Designing a minibinder against a Flavobacterium DUF4468 protein

The target is a DUF4468 domain-containing protein from Flavobacterium.

Target sequence: MKRFLHYFLIFSAFSTYAQIKVEVTPNGINPNQIQETIPSMTDERFIELSQMWIAEFSRGESNITEVTANSLTIDAMRDNAFLYRNKGETFLHNIKYQLKISKNGDTYTSSIKILEIYARKVLLESTIADYFLPNGILKEGFEEVKPSLERSLNIILNSYDRYLKTTKS

Starting binder: ETREERQARLARLFDEFVRESKAAGRVLTEDSIVDLAAFVTGGGPISFEDFLFLYYRLLEYLRAQ

A model of the two together, with the target as the first chain:
């Protein structure tokens, strides 16, 4: 009796953490911009932390294409970002994605988009929209594309958010 | 070009790729899809439908060896 009550209370405590969640649609990523509060820091420290984060997170598979006093544009690779299964084969897709990140006082904004899609290291001319019917439903056989890609995008966005919120300014 | 005409063209290009690879002494593997896709498109990106057609054809060929 007492043992089960303790486990129930501990389990309930884990639900207090907010998580960033985005939706993949044929028209893009929704919301198209994330805004979060951050600990007090200078613009210079914000840029430094963001550069440190992407270097570690992407394991060197990134390129910072623009840096200003308070913002970055980052192109980075993610292996196995989404999948589908067909005729017993699993197709894992790598993506090149772009993050645009800006600080404004006690908040930052970020946006993420997909630049390129690869299958087995072959660059596809496809966009994410190509996996959807006009009515916004996934094409037959591609049902796993949306949930798997959303998991990957949420991991990226939450990794950055957690890094800013937990690393000493 | 109809879907049937396109797939017939891709099948011919696949057969040509295999023939040239064998003549050059190259051993085909699943990773040959990179060179095959480039052969078909002239080095540009490929549609996912064409990629699947070529990839399944390559796997079938490899399993038959």
């Amino acid at each position: 009796m007492k043992r089960f009550l303790h486990y129930f209370l501990i389990f309930s405590a884990f639900s207090t953490y907010a998580q960033i969640k985005v939706e993949v649609t044929p028209n893009g990523i929704n919301p198209n911009q994330i805004q979060e509060t951050i600990p007090s820091m200078t613009d210079e420290r914000f840029i430094e932390l963001s550069q440190m984060w992407i270097a570690e997170f992407s394991r060197g598979e990134s390129n910072i294409t623009e840096v200003t006093a308070n913002s970055l544009t980052i192109d980075a690779m993610r292996d196995n970002a989404f999948l589908y299964r067909n005729k017993g084969e699993t197709f894992l897709h790598n993506i090149k994605y772009q993050l645009k990140i800006s600080k404004n006082g006690d908040t930052y904004t970020s946006s993420i988009k997909i630049l390129e899609i690869y299958a087995r290291k072959v660059l596809l001319e496809s966009t994410i929209a190509d996996y959807f019917l006009p009515n916004g439903i996934l094409k037959e056989g591609f049902e796993e594309v949306k949930p798997s890609l959303e998991r990957s995008l949420n991991i990226i966005l939450n990794s950055y958010d957690r890094y800013l919120k937990t690393t000493k300014s | 070009e109809t879907r049937e005409e396109r797939q017939a063209r891709l099948a011919r290009l696949f057969d040509e790729f295999v023939r040239e690879s064998k003549a050059a002494g190259r051993v085909l593997t699943e990773d040959s899809i990179v060179d095959l896709a480039a052969f078909v498109t002239g080095g540009g990106p490929i549609s996912f439908e064409d990629f699947l057609f070529l990839y399944y054809r390559l796997l079938e060929y490899l399993r038959a060896q």

All structures and effects described here are model predictions, with no experimental test behind them.

Q: What does Ile46Ala, in a loop of the binder, do?

A: Predicted affinity is about unchanged, and the starting binder is kept. Both residues form backbone hydrogen bonds with the backbone of target Leu123 and Glu125, which probably explains why trimming the side chain costs so little.

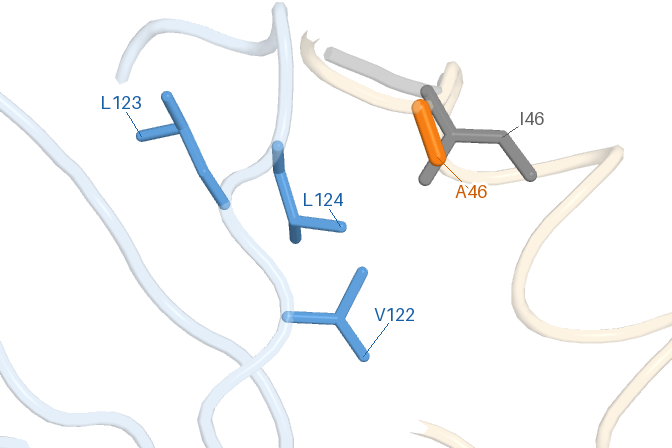
Ile46Ala beside target Val122, Leu123 and Leu124, with the old side chain gray, the new one orange and the target's residues blue. Throughout, dashed lines are the polar contacts of just the one model drawn; the text goes by what most predictions agree on, which may be fewer bonds.

Q: What happens with Pro45Ser in the loop, plus Leu52Ile and Leu59Asn in helix 3?

A: Predicted affinity decreases sharply, and the edits are dropped. Ser45 still rests against target Leu123 and Glu125, but Ile52 loses target Phe91 and Asn59 loses a faint contact with target Glu89. A looser loop or poorer hydrophobic packing could be responsible.

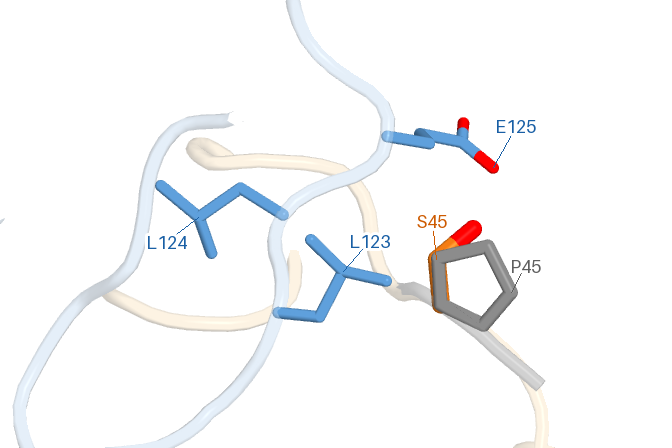
Pro45Ser beside target Leu123, Leu124 and Glu125.

Q: How does the design fare with Val34Glu in helix 2 and Tyr56Phe in helix 3?

A: Its predicted affinity decreases, so neither edit stays. Lacking the hydroxyl, Phe56 keeps its packing but loses the hydrogen bonds to target Asn86. Glu34 gains a hydrogen bond to the backbone of target Lys121, while binder Phe51 and Tyr55 stop packing against target Arg120. Either edit could carry the cost.

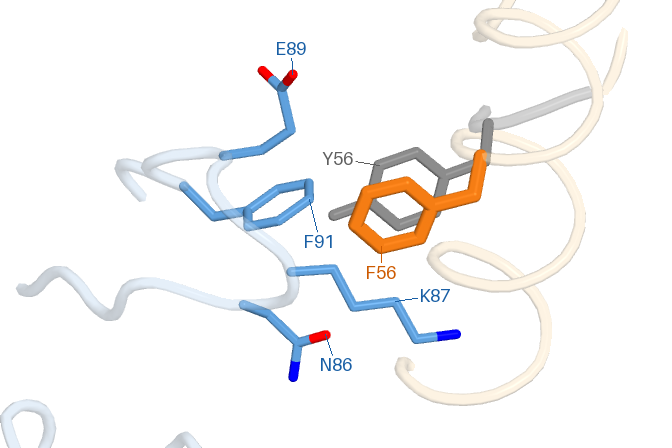
Tyr56Phe with target Asn86, Lys87, Glu89 and Phe91.

Q: What about the loop edit Ile46Trp on its own?

A: There is a large decrease in predicted affinity, and Ile46 stays. Tryptophan keeps the backbone hydrogen bonds and adds contact with target Val122, so the contacts do not explain the result. Its bulk may strain the loop.

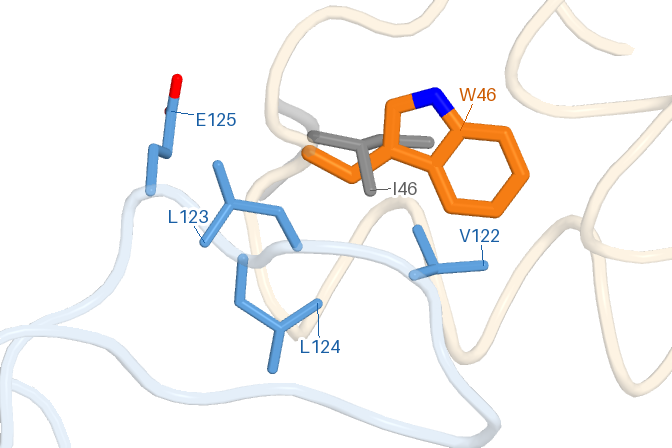
Ile46Trp along target residues Val122 to Glu125.

Q: What follows from Ile33Ser in helix 2, with Phe48Tyr and Leu52Phe in helix 3?

A: Predicted affinity decreases steeply, and the design is set aside. Tyr48 adds contact with target Tyr131, and Phe52 with target Phe142. However, the small, polar Ser33 only grazes target Val122, where isoleucine packed. That loss may matter, as may crowding between the new rings.

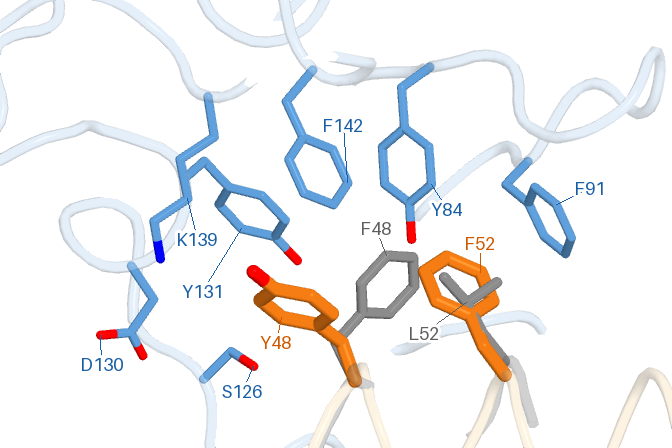
Phe48Tyr and Leu52Phe among target Tyr84, Phe91, Tyr131 and Phe142.

Q: What do Ser47Pro and Phe48Met do, where the loop meets helix 3?

A: Predicted affinity increases, making this the best design so far. Pro47 lies against target Glu125 as serine did, and Met48 reaches target Tyr131 as well as Phe142. Proline may steady the start of the helix, and flexible methionine may fit the target's rings better, but their contributions cannot be separated.

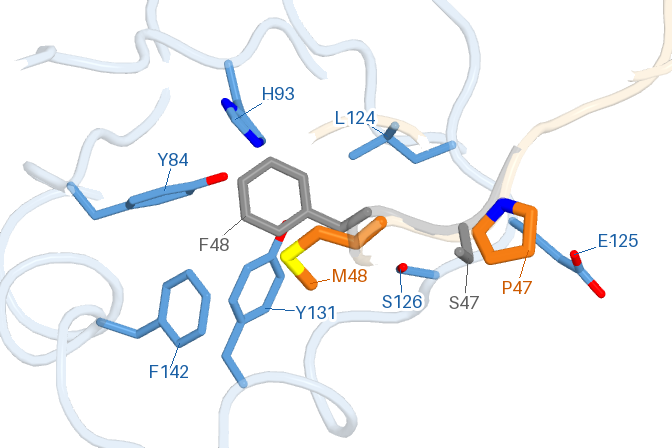
Ser47Pro and Phe48Met near target Glu125, Ser126, Tyr131 and Phe142.

Q: On this new base, what is the effect of Phe51Tyr and Leu52Glu in helix 3?

A: The pair decreases predicted affinity and is not kept. Tyr51 retains most of phenylalanine's contacts but loses target Arg120. Glu52 stays against target Phe91 and adds a hydrogen bond to target Tyr84, which may not repay the cost of moving polar groups out of water onto a hydrophobic surface.

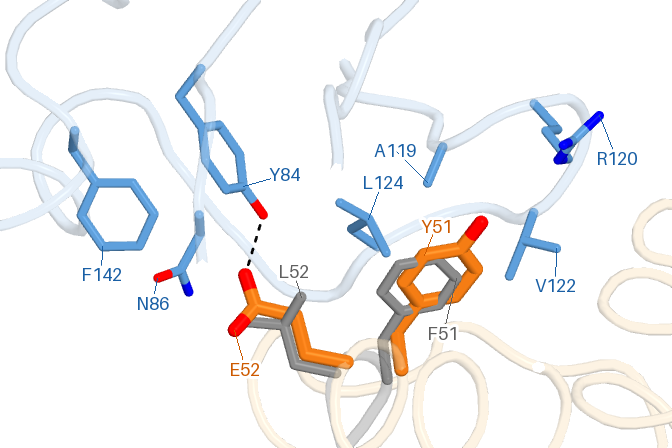
Phe51Tyr and Leu52Glu with target Tyr84, Arg120, Val122 and Leu124.

Q: How does the binder respond to Glu30Pro in helix 2?

A: Predicted affinity holds about level, and the edit is not adopted. Glu30 forms a salt bridge with target Arg120, whereas proline makes no lasting contact, so that bridge appears dispensable.

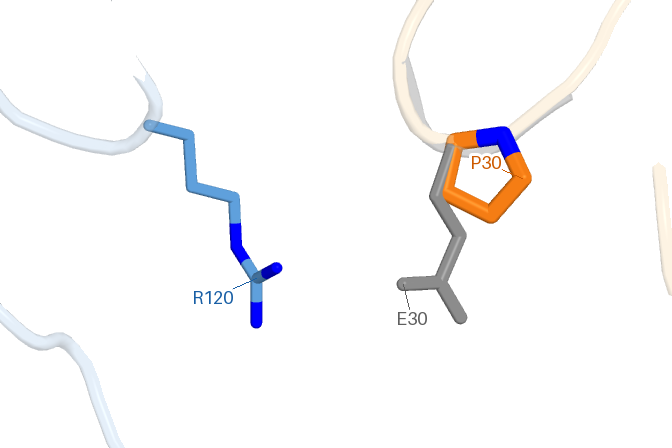
Glu30Pro and target Arg120.

Q: What comes of Ile33Val in helix 2, Ile46Tyr in the loop and Leu52Ile in helix 3?

A: A large decrease in predicted affinity rules this design out. Residue 33 shifts from target Val122 to Arg120, Tyr46 meets target Val122, and Ile52 adds target Phe142. Binder Phe51 loses target Arg120. The ring at 46 is a plausible cause, given the tryptophan result, but it is not isolated here.

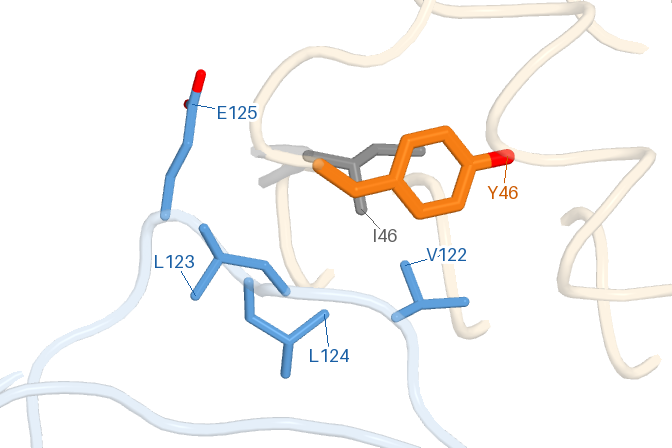
Ile46Tyr along target residues Val122 to Glu125.

Q: What does Arg63His, late in helix 3, do?

A: It leaves predicted affinity much the same, and Arg63 stays. The arginine pairs with target Glu89 in the starting binder but has no stable contact in the best design so far, and histidine makes none either.

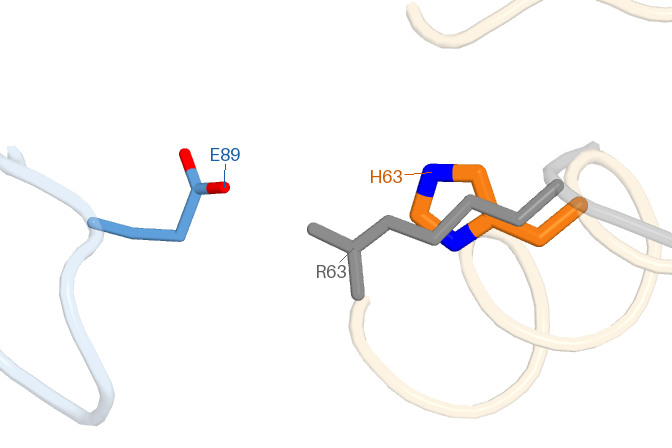
Arg63His and target Glu89.

Q: What happens with Ala37Leu in helix 2 and Tyr55Trp in helix 3?

A: Predicted affinity decreases, and both edits are dropped. Leu37 still touches target Val122, and Trp55 still packs against target Phe91 and Arg120, but tyrosine's hydrogen bond to that arginine is gone. Binder Ile33 and Phe51 also lose target Val122, suggesting that the larger side chains displace their neighbours.

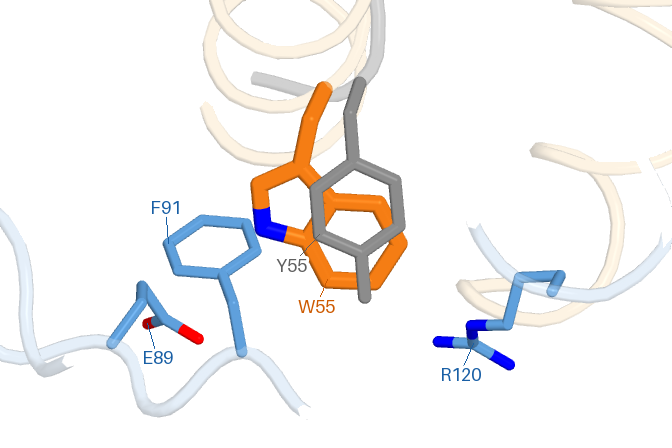
Tyr55Trp with target Glu89, Phe91 and Arg120.

Q: What about Leu52Tyr alone, in helix 3?

A: This edit increases predicted affinity and is carried forward. In the best design so far, leucine packs only against target Phe91. Tyrosine also reaches target Tyr84, Tyr131 and Phe142, and hydrogen bonds to target His93 and Tyr131. A ring with a polar tip seems well matched to this aromatic patch.

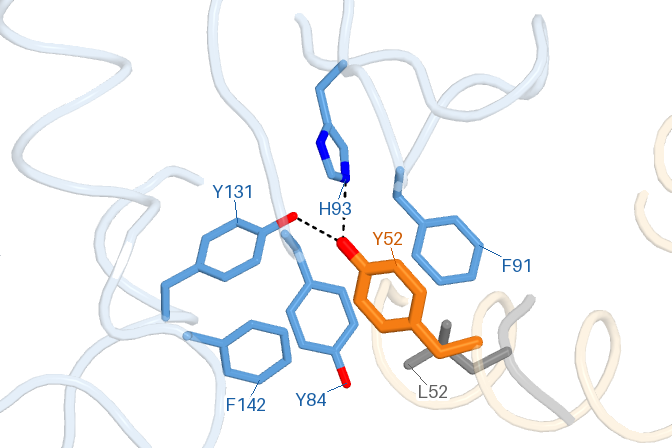
Leu52Tyr among target Tyr84, Phe91, His93, Tyr131 and Phe142.

Q: How do Ile46Arg in the loop and Glu49Thr in helix 3 fare?

A: Predicted affinity decreases greatly, and neither is kept. Beforehand, Ile46 pairs with the target backbone and Glu49 forms a salt bridge with target Lys139. The edited binder cannot be placed reliably, so its contacts are unknown, though the result fits a dislike of large residues at 46.

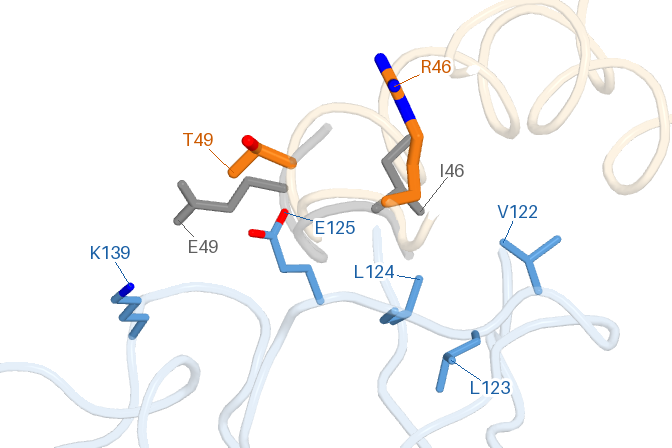
Ile46Arg and Glu49Thr with target Leu123, Glu125 and Lys139.

Q: What results from Met48His, Glu49Pro and Tyr56Leu, all in helix 3?

A: The design shows a large decrease in predicted affinity and is discarded. His48 hydrogen bonds to target Tyr84 but gives up target Ser126 and Asp130. Pro49 loses the salt bridge, and Leu56 holds none of tyrosine's contacts. Binder Tyr52 also loses its hydrogen bond to target His93, and binder Phe51 leaves target Phe91, so disturbed central packing may be the cause.

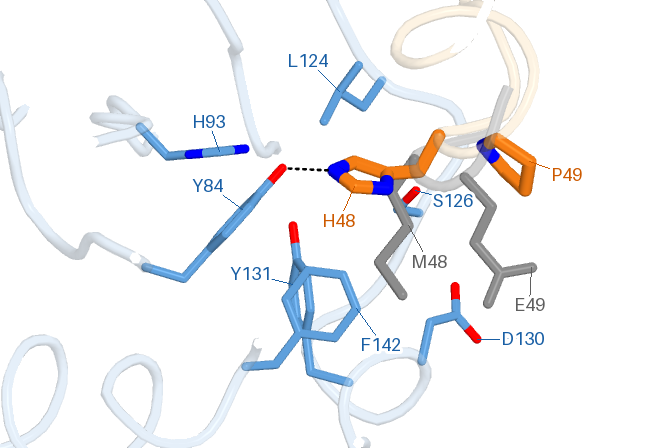
Met48His and Glu49Pro near target Tyr84, Ser126, Tyr131 and Phe142.

Q: What is the effect of Phe51Gln in helix 3?

A: Predicted affinity decreases, so Phe51 stays. Glutamine keeps target Val122 and Leu124 and hydrogen bonds to the backbone of target Ala119, but loses target Phe91 and Arg120. The new bond apparently cannot replace the ring's broad hydrophobic contact.

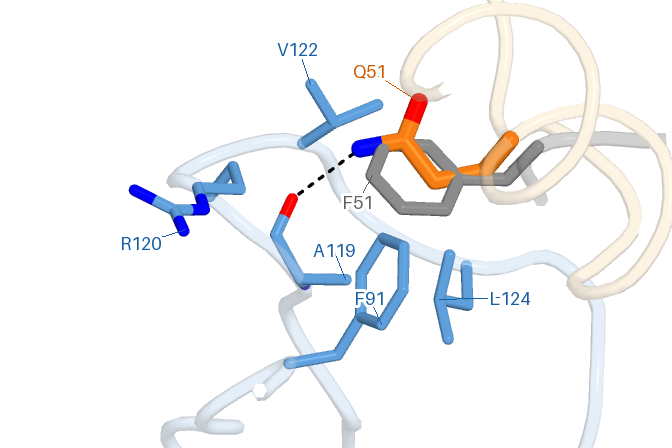
Phe51Gln with target Phe91, Ala119, Arg120, Val122 and Leu124.

Q: What do Pro45Val in the loop and Leu59Pro in helix 3 do?

A: Together they sharply decrease predicted affinity and are dropped. Val45 keeps proline's contacts, but binder Ile46 loses its backbone hydrogen bond to target Leu123, and Pro59 loses target Glu89. Removing proline may loosen the loop, while adding one inside a helix may distort it.

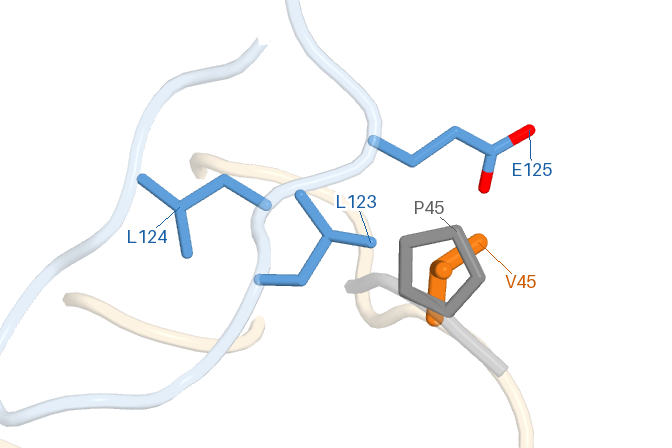
Pro45Val beside target Leu123, Leu124 and Glu125.

Q: What if Pro47Ser and Met48Phe restore the starting residues, alongside Tyr52Gln in helix 3?

A: Predicted affinity decreases by a wide margin, and the best design so far stands. Residues 47 and 48 keep most of their contacts. Gln52 touches target Phe91 and hydrogen bonds to target Tyr84, but loses target His93, Tyr131 and Phe142. Both the missing ring and the reversal of an earlier gain probably contribute.

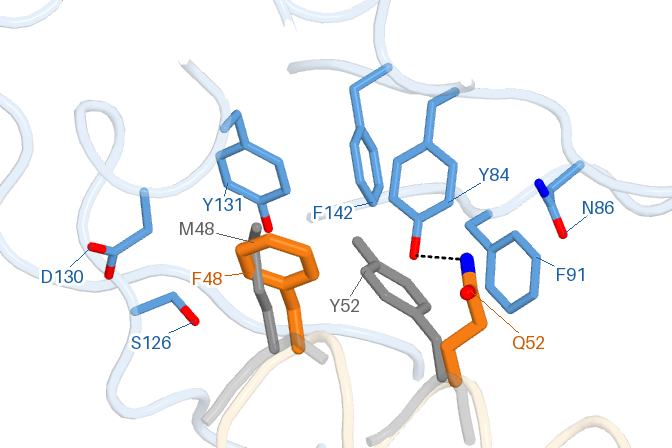
Met48Phe and Tyr52Gln among target Tyr84, Phe91, Tyr131 and Phe142.

Q: What happens with Gln7Glu in helix 1, Glu30Pro in helix 2 and Tyr56Leu in helix 3?

A: Predicted affinity increases, and all three edits are kept. Residue 7 has no stable target contact in either form. Pro30 only brushes target Arg120, which gains a salt bridge with binder Asp31. Leu56 keeps target Glu89 and Phe91 but gives up the hydrogen bonds to target Asn86, so these appear unnecessary. The contacts do not single out a cause, and Glu30Pro alone made little difference earlier.

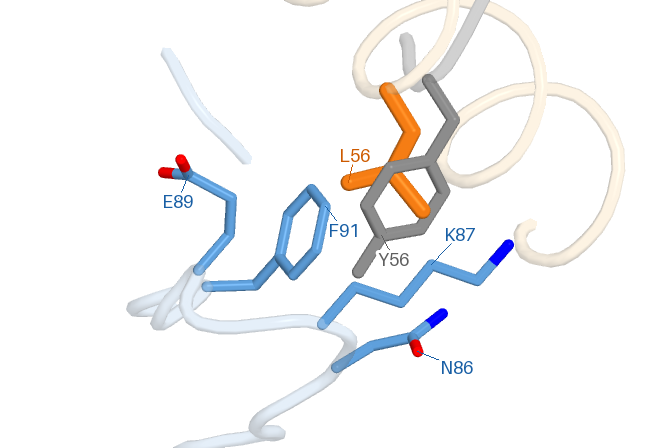
Tyr56Leu with target Asn86, Lys87, Glu89 and Phe91.

This last design is the best overall, with predicted affinity far above that of the starting binder. It carries Gln7Glu, Glu30Pro, Ser47Pro, Phe48Met, Leu52Tyr and Tyr56Leu.

Final binder: ETREEREARLARLFDEFVRESKAAGRVLTPDSIVDLAAFVTGGGPIPMEDFYFLYLRLLEYLRAQ

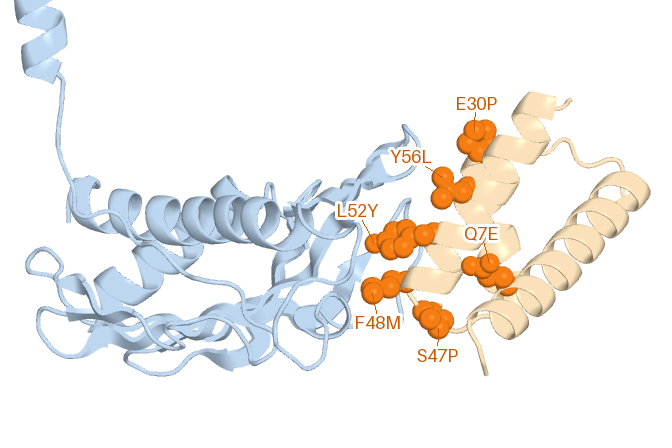
The final complex, with the target pale blue, the binder pale orange and the side chains that differ from the start as orange spheres.

For this target, the predictions favor a binder whose helix 3 covers the aromatic and hydrophobic surface. The clearest cases are tyrosine at 52, hydrogen bonding to target His93 and Tyr131, and phenylalanine at 51, spanning target Phe91, Val122 and Leu124. Pro47 and Met48 are favored as a pair. With less certainty, so are Tyr55 against target Arg120, leucine at 56, and modest hydrophobic residues at 33, 34 and 37 near target Arg120 and Val122.

The predictions also favor a loop that keeps Pro45 and pairs its backbone with target Leu123 and Glu125, using isoleucine or alanine at 46. They argue against bulky residues at 46 and a polar replacement for Phe51. Judging only from combined edits, they also disfavor glutamate or glutamine at 52 and proline at 49 or 59.